The target is the addiction module toxin RelE, from Bacteria candidate phyla.

Target sequence: MDLIDCGNDLILSDLKRLKKLKSLKEDLKKYFNYHQNQARNGGNLSCQIATNQGFKICKQRVGTSNPKMSPSEGCRLWFVITQDGYYVKCLLYSAKEEKKFPKRKCFDAVYCKLSEFLDR

Starting binder sequence: SEEEVREVEERIERGIKKNKEEMKRGNYEEHRIKALQLKSLRRELRRFPEKVKEILKQVEEIV

Predicted starting complex, target first:
């Protein structure tokens, strides 16, 4: 399955908040390529955490290169893959911010951003 | 056919509206997810109208 990267438009405020992670935009492109390769080879993505008819919700630990951080130290990216192949980044926060993002808040943010994307 | 596509689009729109109303009455997450599922099918139908019959089947499964 070929994925369509929808870019960063829905996470711009998150990126602004995380501006000290200078390589983050480049790192996210690398993770898109990683997920694209998984999708092309078949099967579920390793980061998939929920499946609904019409879309899949994924949470990826994101390592960074500048400053250098492992996936556990870096960020958490929540994204959706639609049935027709759109890759929609919905929420991004750092491991340091984890207490501010309980699971219910994360799903709410994903649903809000997916709704915004689907209405365009 | 264009008529069949239009009829399914209208059914999807009614379903989205109904689920948004039901969100206000309870079972918020269930109806929120159904509305998102229907919006996703609407987008797919607009891109691939030749899939109208497959999409109608999925719309019916969402209930």
């Amino acid at each position: 399955m070929d994925l369509i990267d929808c870019g960063n438009d829905l996470i711009l405020s998150d990126l602004k908040r995380l501006k000290k992670l200078k390589s983050l935009k480049e790192d996210l492109k690398k993770y898109f390529n990683y997920h694209q390769n998984q999708a092309r080879n078949g099967g579920n993505l390793s980061c998939q955490i929920a499946t609904n008819q019409g879309f899949k919700i994924c949470k990826q630990r994101v390592g960074t290169s500048n400053p250098k951080m492992s996936p556990s130290e870096g960020c958490r990216l929540w994204f959706v893959i639609t049935q027709d192949g759109y890759y929609v980044k919905c929420l991004l926060y750092s491991a340091k911010e984890e207490k501010k993002f309980p699971k219910r808040k994360c799903f709410d943010a994903v649903y809000c951003k997916l709704s915004e994307f689907l209405d365009r | 056919s264009e008529e069949e596509v239009r009829e399914v689009e209208e059914r999807i729109e009614r379903g989205i509206k109904k689920n948004k109303e039901e969100m206000k009455r309870g079972n918020y997450e269930e109806h929120r997810i159904k509305a998102l599922q229907l919006k996703s099918l609407r987008r797919e139908l607009r891109r691939f109208p030749e899939k109208v019959k497959e999409i109608l089947k999925q719309v019916e499964e969402i209930v």

All structures and outcomes here are computed predictions, and none has been measured by experiment.

## Trial 1: R32W

What, is the predicted binding consequence of R32W?

Result: Decline, against the starting design, which is the current lead. On the binder's second helix, Arg32 forms a salt bridge with target Asp108 and rests against Tyr111. Tryptophan lies against both and reaches Cys112, but has no charge to offer Asp108. Binder Ile33 and Arg47 also lose contacts. The added surface apparently cannot make up for these losses.

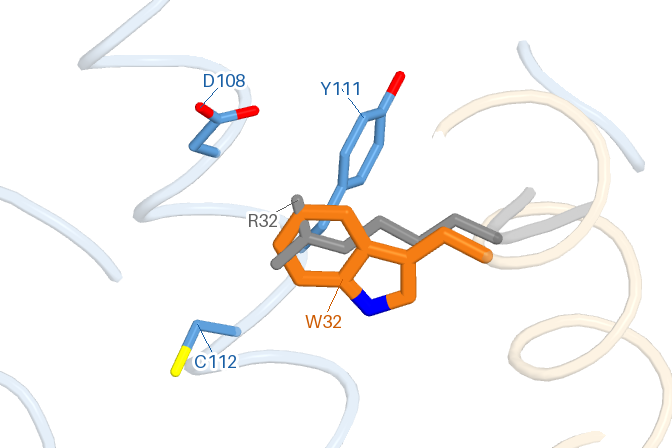
R32W beside target Asp108, Tyr111 and Cys112, with the old side chain gray, the new one orange and target residues blue. Dashes in these pictures mark polar contacts in a single prediction; the text follows the consensus of the predictions, so the two can differ.

## Trial 2: L36M

What verdict would you give L36M for predicted binding?

Result: Strongly unfavourable; modelled binding drops sharply. Binder Leu36, also on the second helix, nestles among target Phe55, Tyr111, Leu114 and Ser115. With methionine, no reliable bound arrangement emerges. Both side chains are hydrophobic, so leucine's compact, branched shape may be what matters.

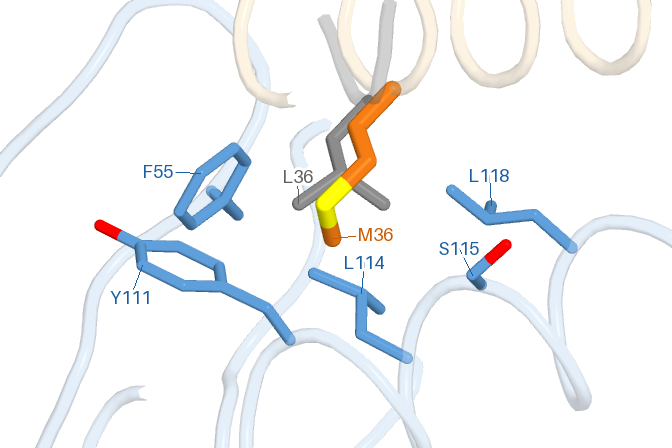
L36M with target Phe55, Tyr111, Leu114, Ser115 and Leu118.

## Trial 3: L36F

What does L36F do to predicted affinity?

Result: It lowers it greatly. Phenylalanine might seem a natural neighbour for target Phe55 and Tyr111, yet the binder no longer docks convincingly. A rigid ring probably fits poorly in the space leucine fills.

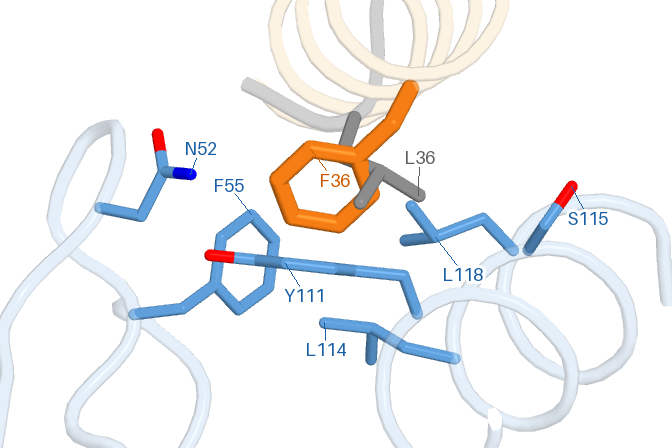
L36F with target Asn52, Phe55, Tyr111, Leu114, Ser115 and Leu118.

## Trial 4: R32N/R43V

Is R32N/R43V predicted to bind more tightly or more loosely than the current lead?

Result: More loosely. Binder Asn32 has no salt bridge with target Asp108 and only grazes Tyr111. Further along the second helix, Arg43 lies against target Tyr86 and Phe117, whereas the shorter valine meets Leu118. The lost charge pair is a plausible cause, but the replacements cannot be judged separately.

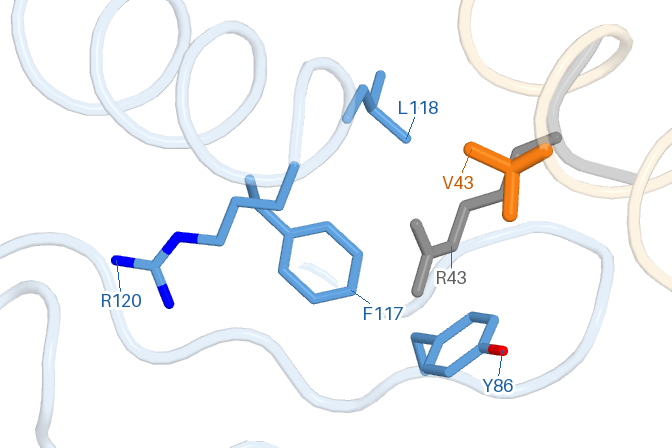
R43V with target Tyr86, Phe117, Leu118 and Arg120.

## Trial 5: E61K

Does E61K give better predicted affinity than the current lead has?

Result: No, about equal affinity. Glu61, on the binder's third helix, hydrogen-bonds to target Gln53, while lysine finds no lasting partner. Elsewhere, binder Leu36 gains contact with target Leu118, Arg43 leaves Tyr86, and Arg47 loses its salt bridge with Asp84. The Glu61 bond appears dispensable, and the current lead stays.

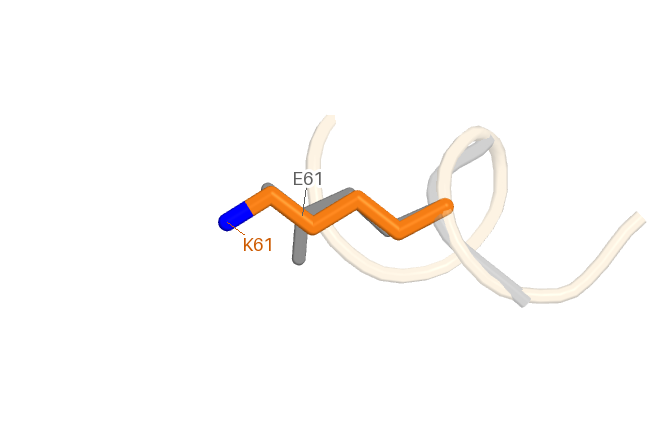
E61K, with the old binder laid onto the new pose and no target residue close enough to draw.

## Trial 6: E29N/K39H

Which word sums up the predicted effect of E29N/K39H on binding?

Result: Decline, and a large one. Both positions lie on the binder's second helix. Glu29 hydrogen-bonds to target Tyr111, while Lys39 hydrogen-bonds to Ser115, lies along Leu118 and pairs with Asp119. The variant has no dependable bound structure. Histidine, shorter and mostly uncharged, seems a poor substitute for lysine, though Asn29 may share the blame.

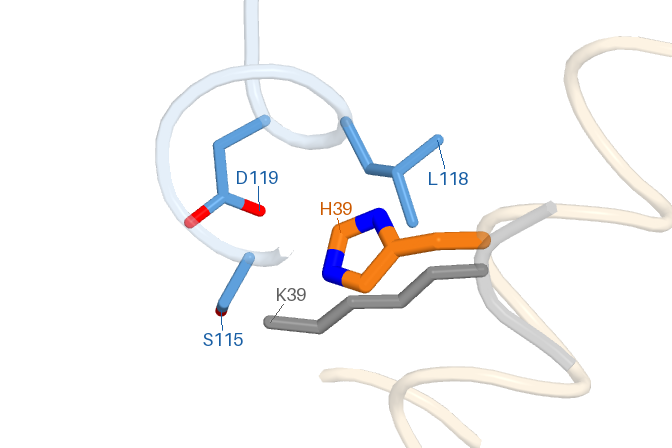
K39H with target Ser115, Leu118 and Asp119.

## Trial 7: R32S

What is your verdict on R32S for modelled binding?

Result: Very unfavourable; predicted binding falls steeply, and the binder's placement becomes uncertain. Serine is too short to cover target Tyr111 as arginine does, and cannot form a salt bridge with Asp108. Tryptophan keeps that cover and costs less, suggesting that both bulk and charge count here.

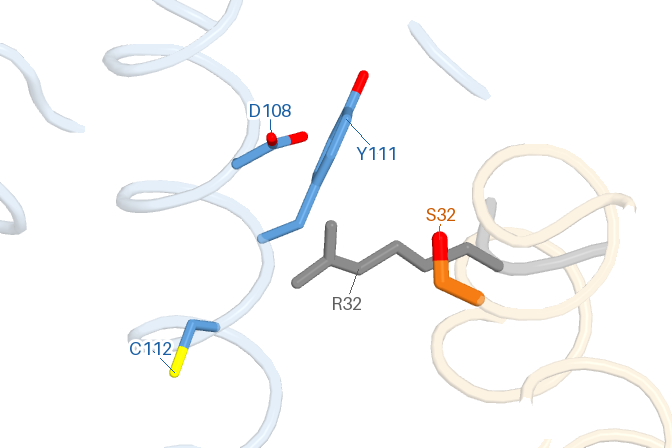
R32S with target Asp108, Tyr111 and Cys112.

## Trial 8: L36W

Can you tell what L36W does to computed affinity?

Result: It lowers it severely, leaving no trustworthy model of the complex. The largest side chain presumably crowds the hollow between target Phe55, Tyr111 and Leu114, where binder Leu36 sits.

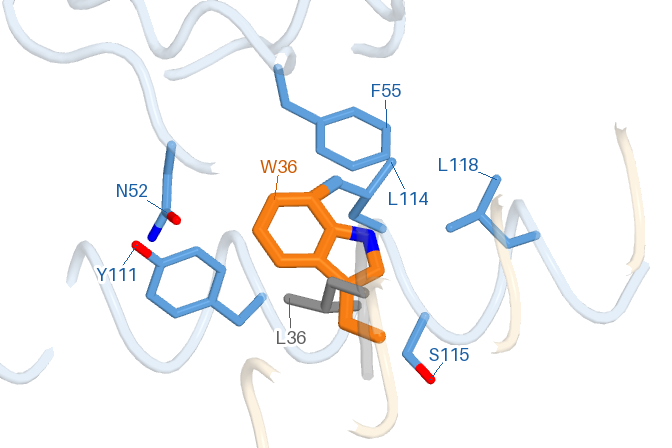
L36W with target Asn52, Phe55, Tyr111, Leu114, Ser115 and Leu118.

## Trial 9: L36Y/S40H

Would you expect L36Y/S40H to bind more tightly or more loosely than the current lead?

Result: Far more loosely, by prediction, with no settled binding position. Binder Ser40, one turn beyond Leu36, hydrogen-bonds to the backbone of target Gly54 and touches Leu118. Both replacements bring rings into close quarters. Given the other aromatics at position 36, tyrosine could suffice to explain the loss, so histidine's effect is unknown.

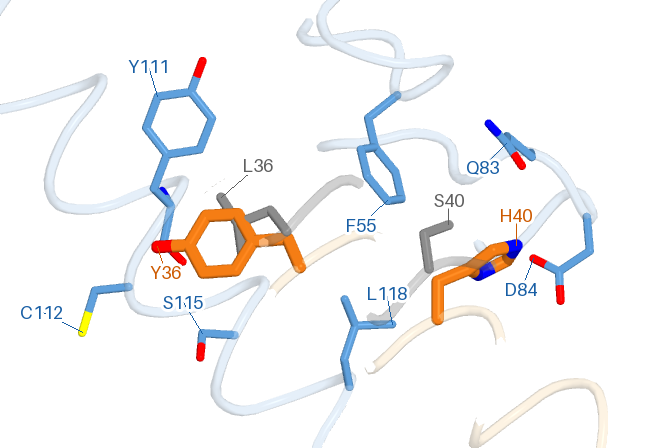
L36Y/S40H with target Phe55, Gln83, Asp84, Tyr111, Cys112, Ser115 and Leu118.

## Trial 10: R47F

Does R47F improve on the predicted affinity of the current lead?

Result: No, much poorer affinity, and no credible docking. Arg47, late in the binder's second helix, forms a salt bridge with target Asp84, hydrogen-bonds to its backbone, and both bonds to and leans on Tyr86. Phenylalanine can supply none of these polar links, which likely explains the loss.

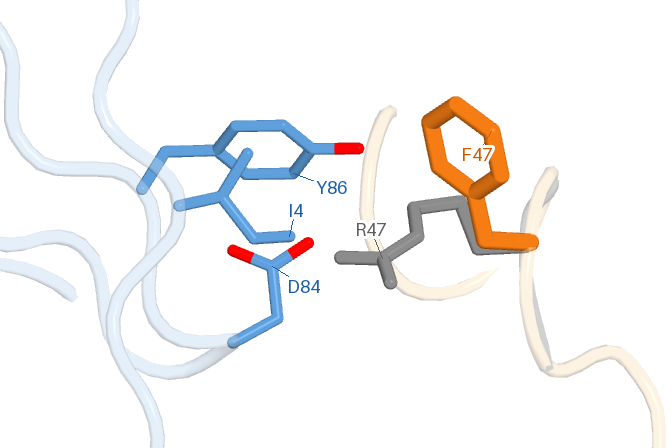
R47F laid onto the earlier design's pose, with target Ile4, Asp84 and Tyr86.

## Trial 11: R47F/Q58E

What is the computed binding consequence of R47F/Q58E?

Result: Decline. Binder Phe47 merely brushes target Tyr86, and binder Arg43 loses its hold on that ring. On the third helix, Gln58 hydrogen-bonds to target Gln83, which glutamate hardly reaches. The contacts do not explain why this pair fares less badly than R47F alone.

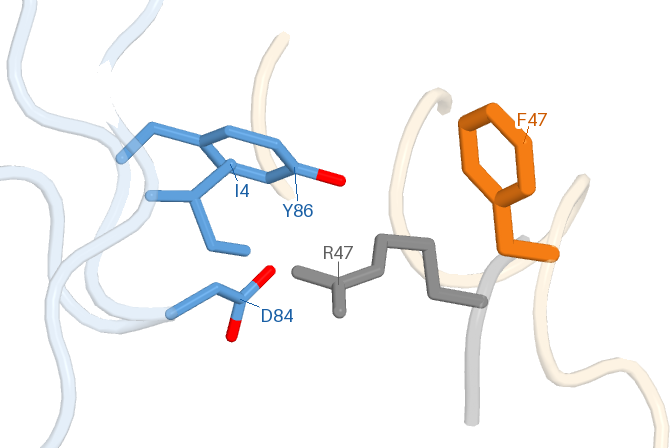
R47F with target Ile4, Asp84 and Tyr86.

## Trial 12: R47W

What verdict does R47W earn for predicted binding?

Result: Strongly unfavourable; modelled binding goes far down, and no clear complex emerges. Tryptophan can donate a hydrogen bond, but lacks arginine's positive charge and flexibility. The site around target Asp84 and Tyr86 seems to need more than an aromatic surface.

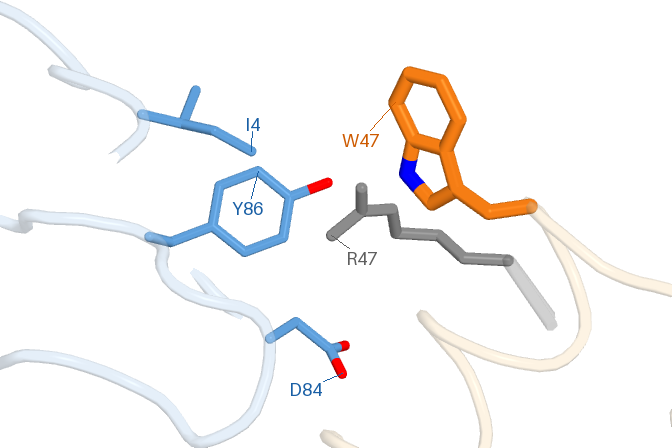
R47W with target Ile4, Asp84 and Tyr86.

## Trial 13: L36P

What happens to predicted affinity with L36P?

Result: It falls drastically, and the binder cannot be placed with confidence. Proline removes leucine's reach toward target Phe55 and Leu114. It also lacks the backbone hydrogen that a helix needs, so it may distort the main binding helix.

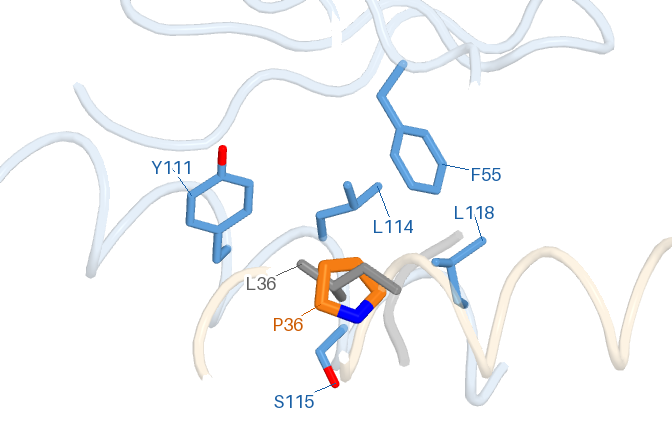
L36P with target Phe55, Tyr111, Leu114, Ser115 and Leu118.

## Trial 14: L36Q/Q37L

Does L36Q/Q37L bind more tightly or more loosely than the current lead in the prediction?

Result: Much more loosely, without a reliable bound structure. This swap puts a polar amide into the largely hydrophobic site of binder Leu36. It also removes binder Gln37, which lies against target Gln53 and hydrogen-bonds to its backbone, a bond leucine's side chain cannot make. Either mismatch could be responsible.

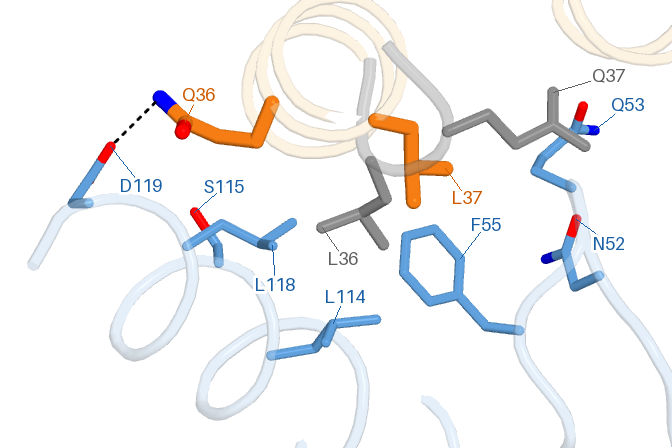
L36Q/Q37L with target Asn52, Gln53, Phe55, Leu114, Ser115, Leu118 and Asp119.

## Trial 15: L36M/Q58N

Does L36M/Q58N have better computed affinity than the current lead?

Result: No, far poorer affinity, again without convincing docking. Asparagine shortens the binder side chain that bonds to target Gln83. Since L36M alone causes a large predicted loss, we learn only that Q58N does not rescue it.

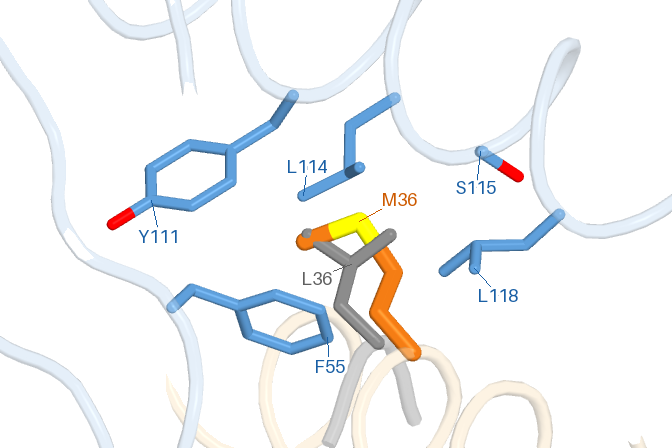
L36M with target Phe55, Tyr111, Leu114, Ser115 and Leu118.

## Trial 16: E44M/L56K

What verdict describes the predicted binding consequence of E44M/L56K?

Result: Improvement, and this variant becomes the current lead. Glu44, on the binder's second helix, hydrogen-bonds to target Gln83; methionine instead rests against Asp84. Binder Arg43 gains a salt bridge with Asp84, while Lys39 loses its packing against Asp119. Removing a negative charge near Asp84 may help. Position 56, on the third helix, has no steady target contact as leucine or lysine, but neither replacement can take sole credit.

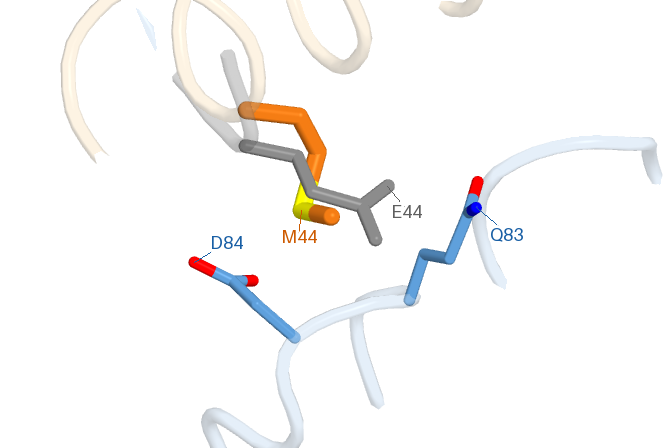
E44M with target Gln83 and Asp84.

## Trial 17: E29H

How would you judge E29H for predicted binding?

Result: Neutral; modelled binding is essentially flat. Binder Glu29 hydrogen-bonds to target Tyr111, whereas histidine lies against it, and binder Ile33 loses touch with target Asn52. One kind of contact with the tyrosine seems about as good as the other. E29H is not carried forward.

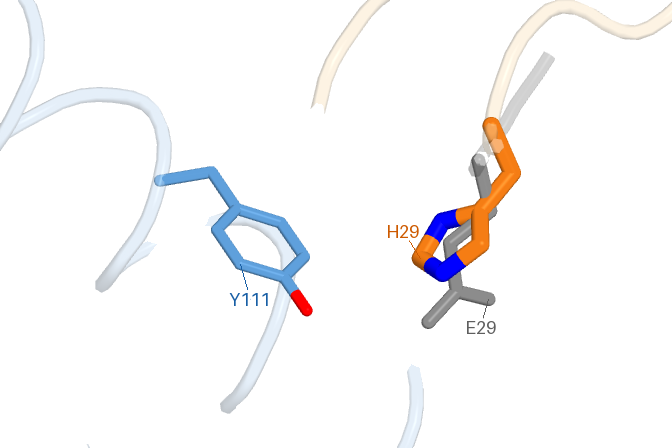
E29H with target Tyr111.

## Trial 18: R43N

What does R43N do to modelled affinity?

Result: It raises it, and R43N joins E44M/L56K in the current lead. Binder Arg43 pairs with target Asp84 and lies against Tyr86 and Phe117. Asparagine gives up these contacts for a hydrogen bond to the backbone of target Leu118, and binder Met44 slips off Asp84. A short side chain bonded to backbone may cost less to hold still than a long, flexible one. The valine tried earlier cannot make this bond, although R32N clouds that comparison.

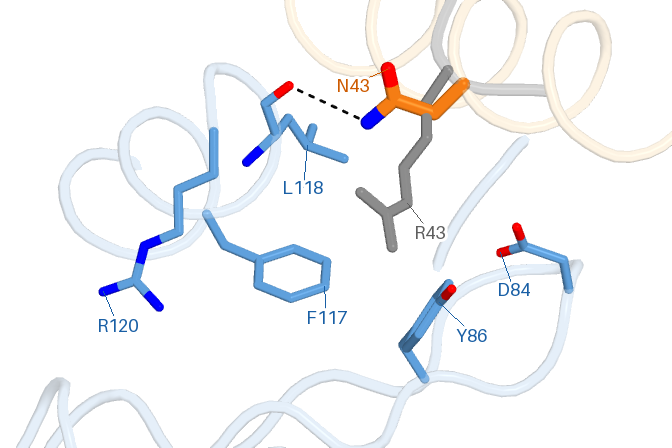
R43N with target Asp84, Tyr86, Phe117, Leu118 and Arg120.

## Trial 19: E22A

Is E22A expected to bind more tightly or more loosely than the current lead?

Result: More tightly, by prediction, so it is kept. Position 22, on the binder's first helix, has no lasting target contact before or after. Binder Met44 returns to target Asp84, while Ser40 loses its hydrogen bond to Gly54. Alanine favours helices and might steady the fold, but the contacts do not explain the gain.

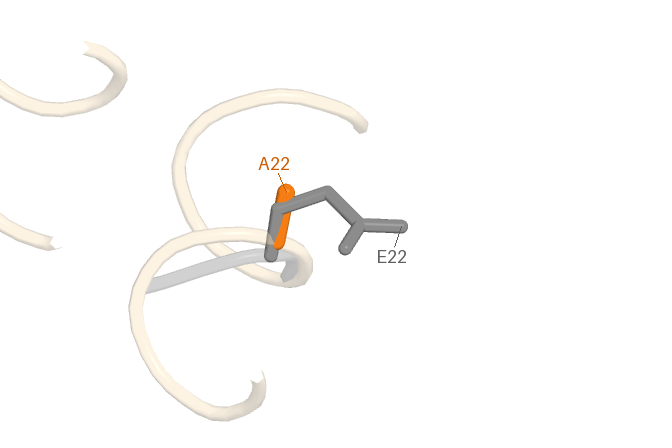
E22A, with no target residue close enough to draw.

## What this target wants from a binder

The best design is E22A/R43N/E44M/L56K. It is predicted to bind far better than the starting design, and its interface is modelled with confidence.

Final binder sequence: SEEEVREVEERIERGIKKNKEAMKRGNYEEHRIKALQLKSLRNMLRRFPEKVKEIKKQVEEIV

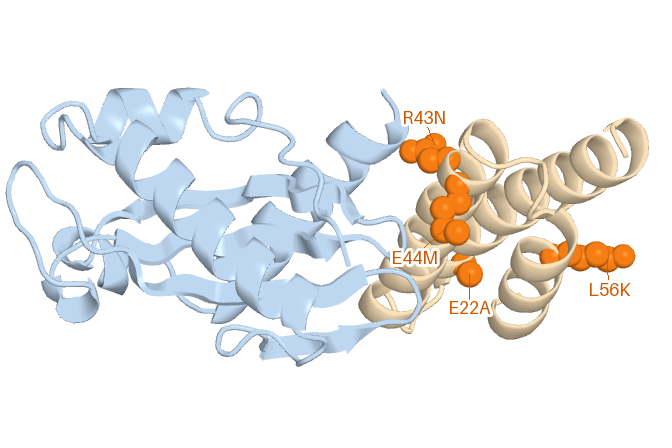
The whole final complex, with the target pale blue, the binder pale orange and side chains that differ from the start as orange spheres.

The predictions favour an interface carried by the binder's second helix, with leucine at position 36 seated among target Phe55, Tyr111, Leu114 and Ser115. They favour long, positive side chains around it: Arg32 for target Asp108 and Tyr111, and Arg47 for Asp84 and Tyr86. Binder Lys39 and Arg42 pair with target Asp119, Ile33 covers Asn52 and Tyr111, Gln37 bonds to the backbone of Gln53, and Ser40 touches Leu118, though none of these is tested alone.

At binder position 43, the predictions prefer a short, polar asparagine that reaches the backbone of target Leu118. They also favour methionine at 44, against target Gln83 and Asp84, together with Lys56, and alanine at 22 away from the interface. Position 29 tolerates histidine, and position 61 tolerates lysine.

The predictions argue against aromatic rings at binder positions 32, 36 and 47, and against shortening Arg32. Above all, they argue against disturbing Leu36, where even methionine brings a large computed loss.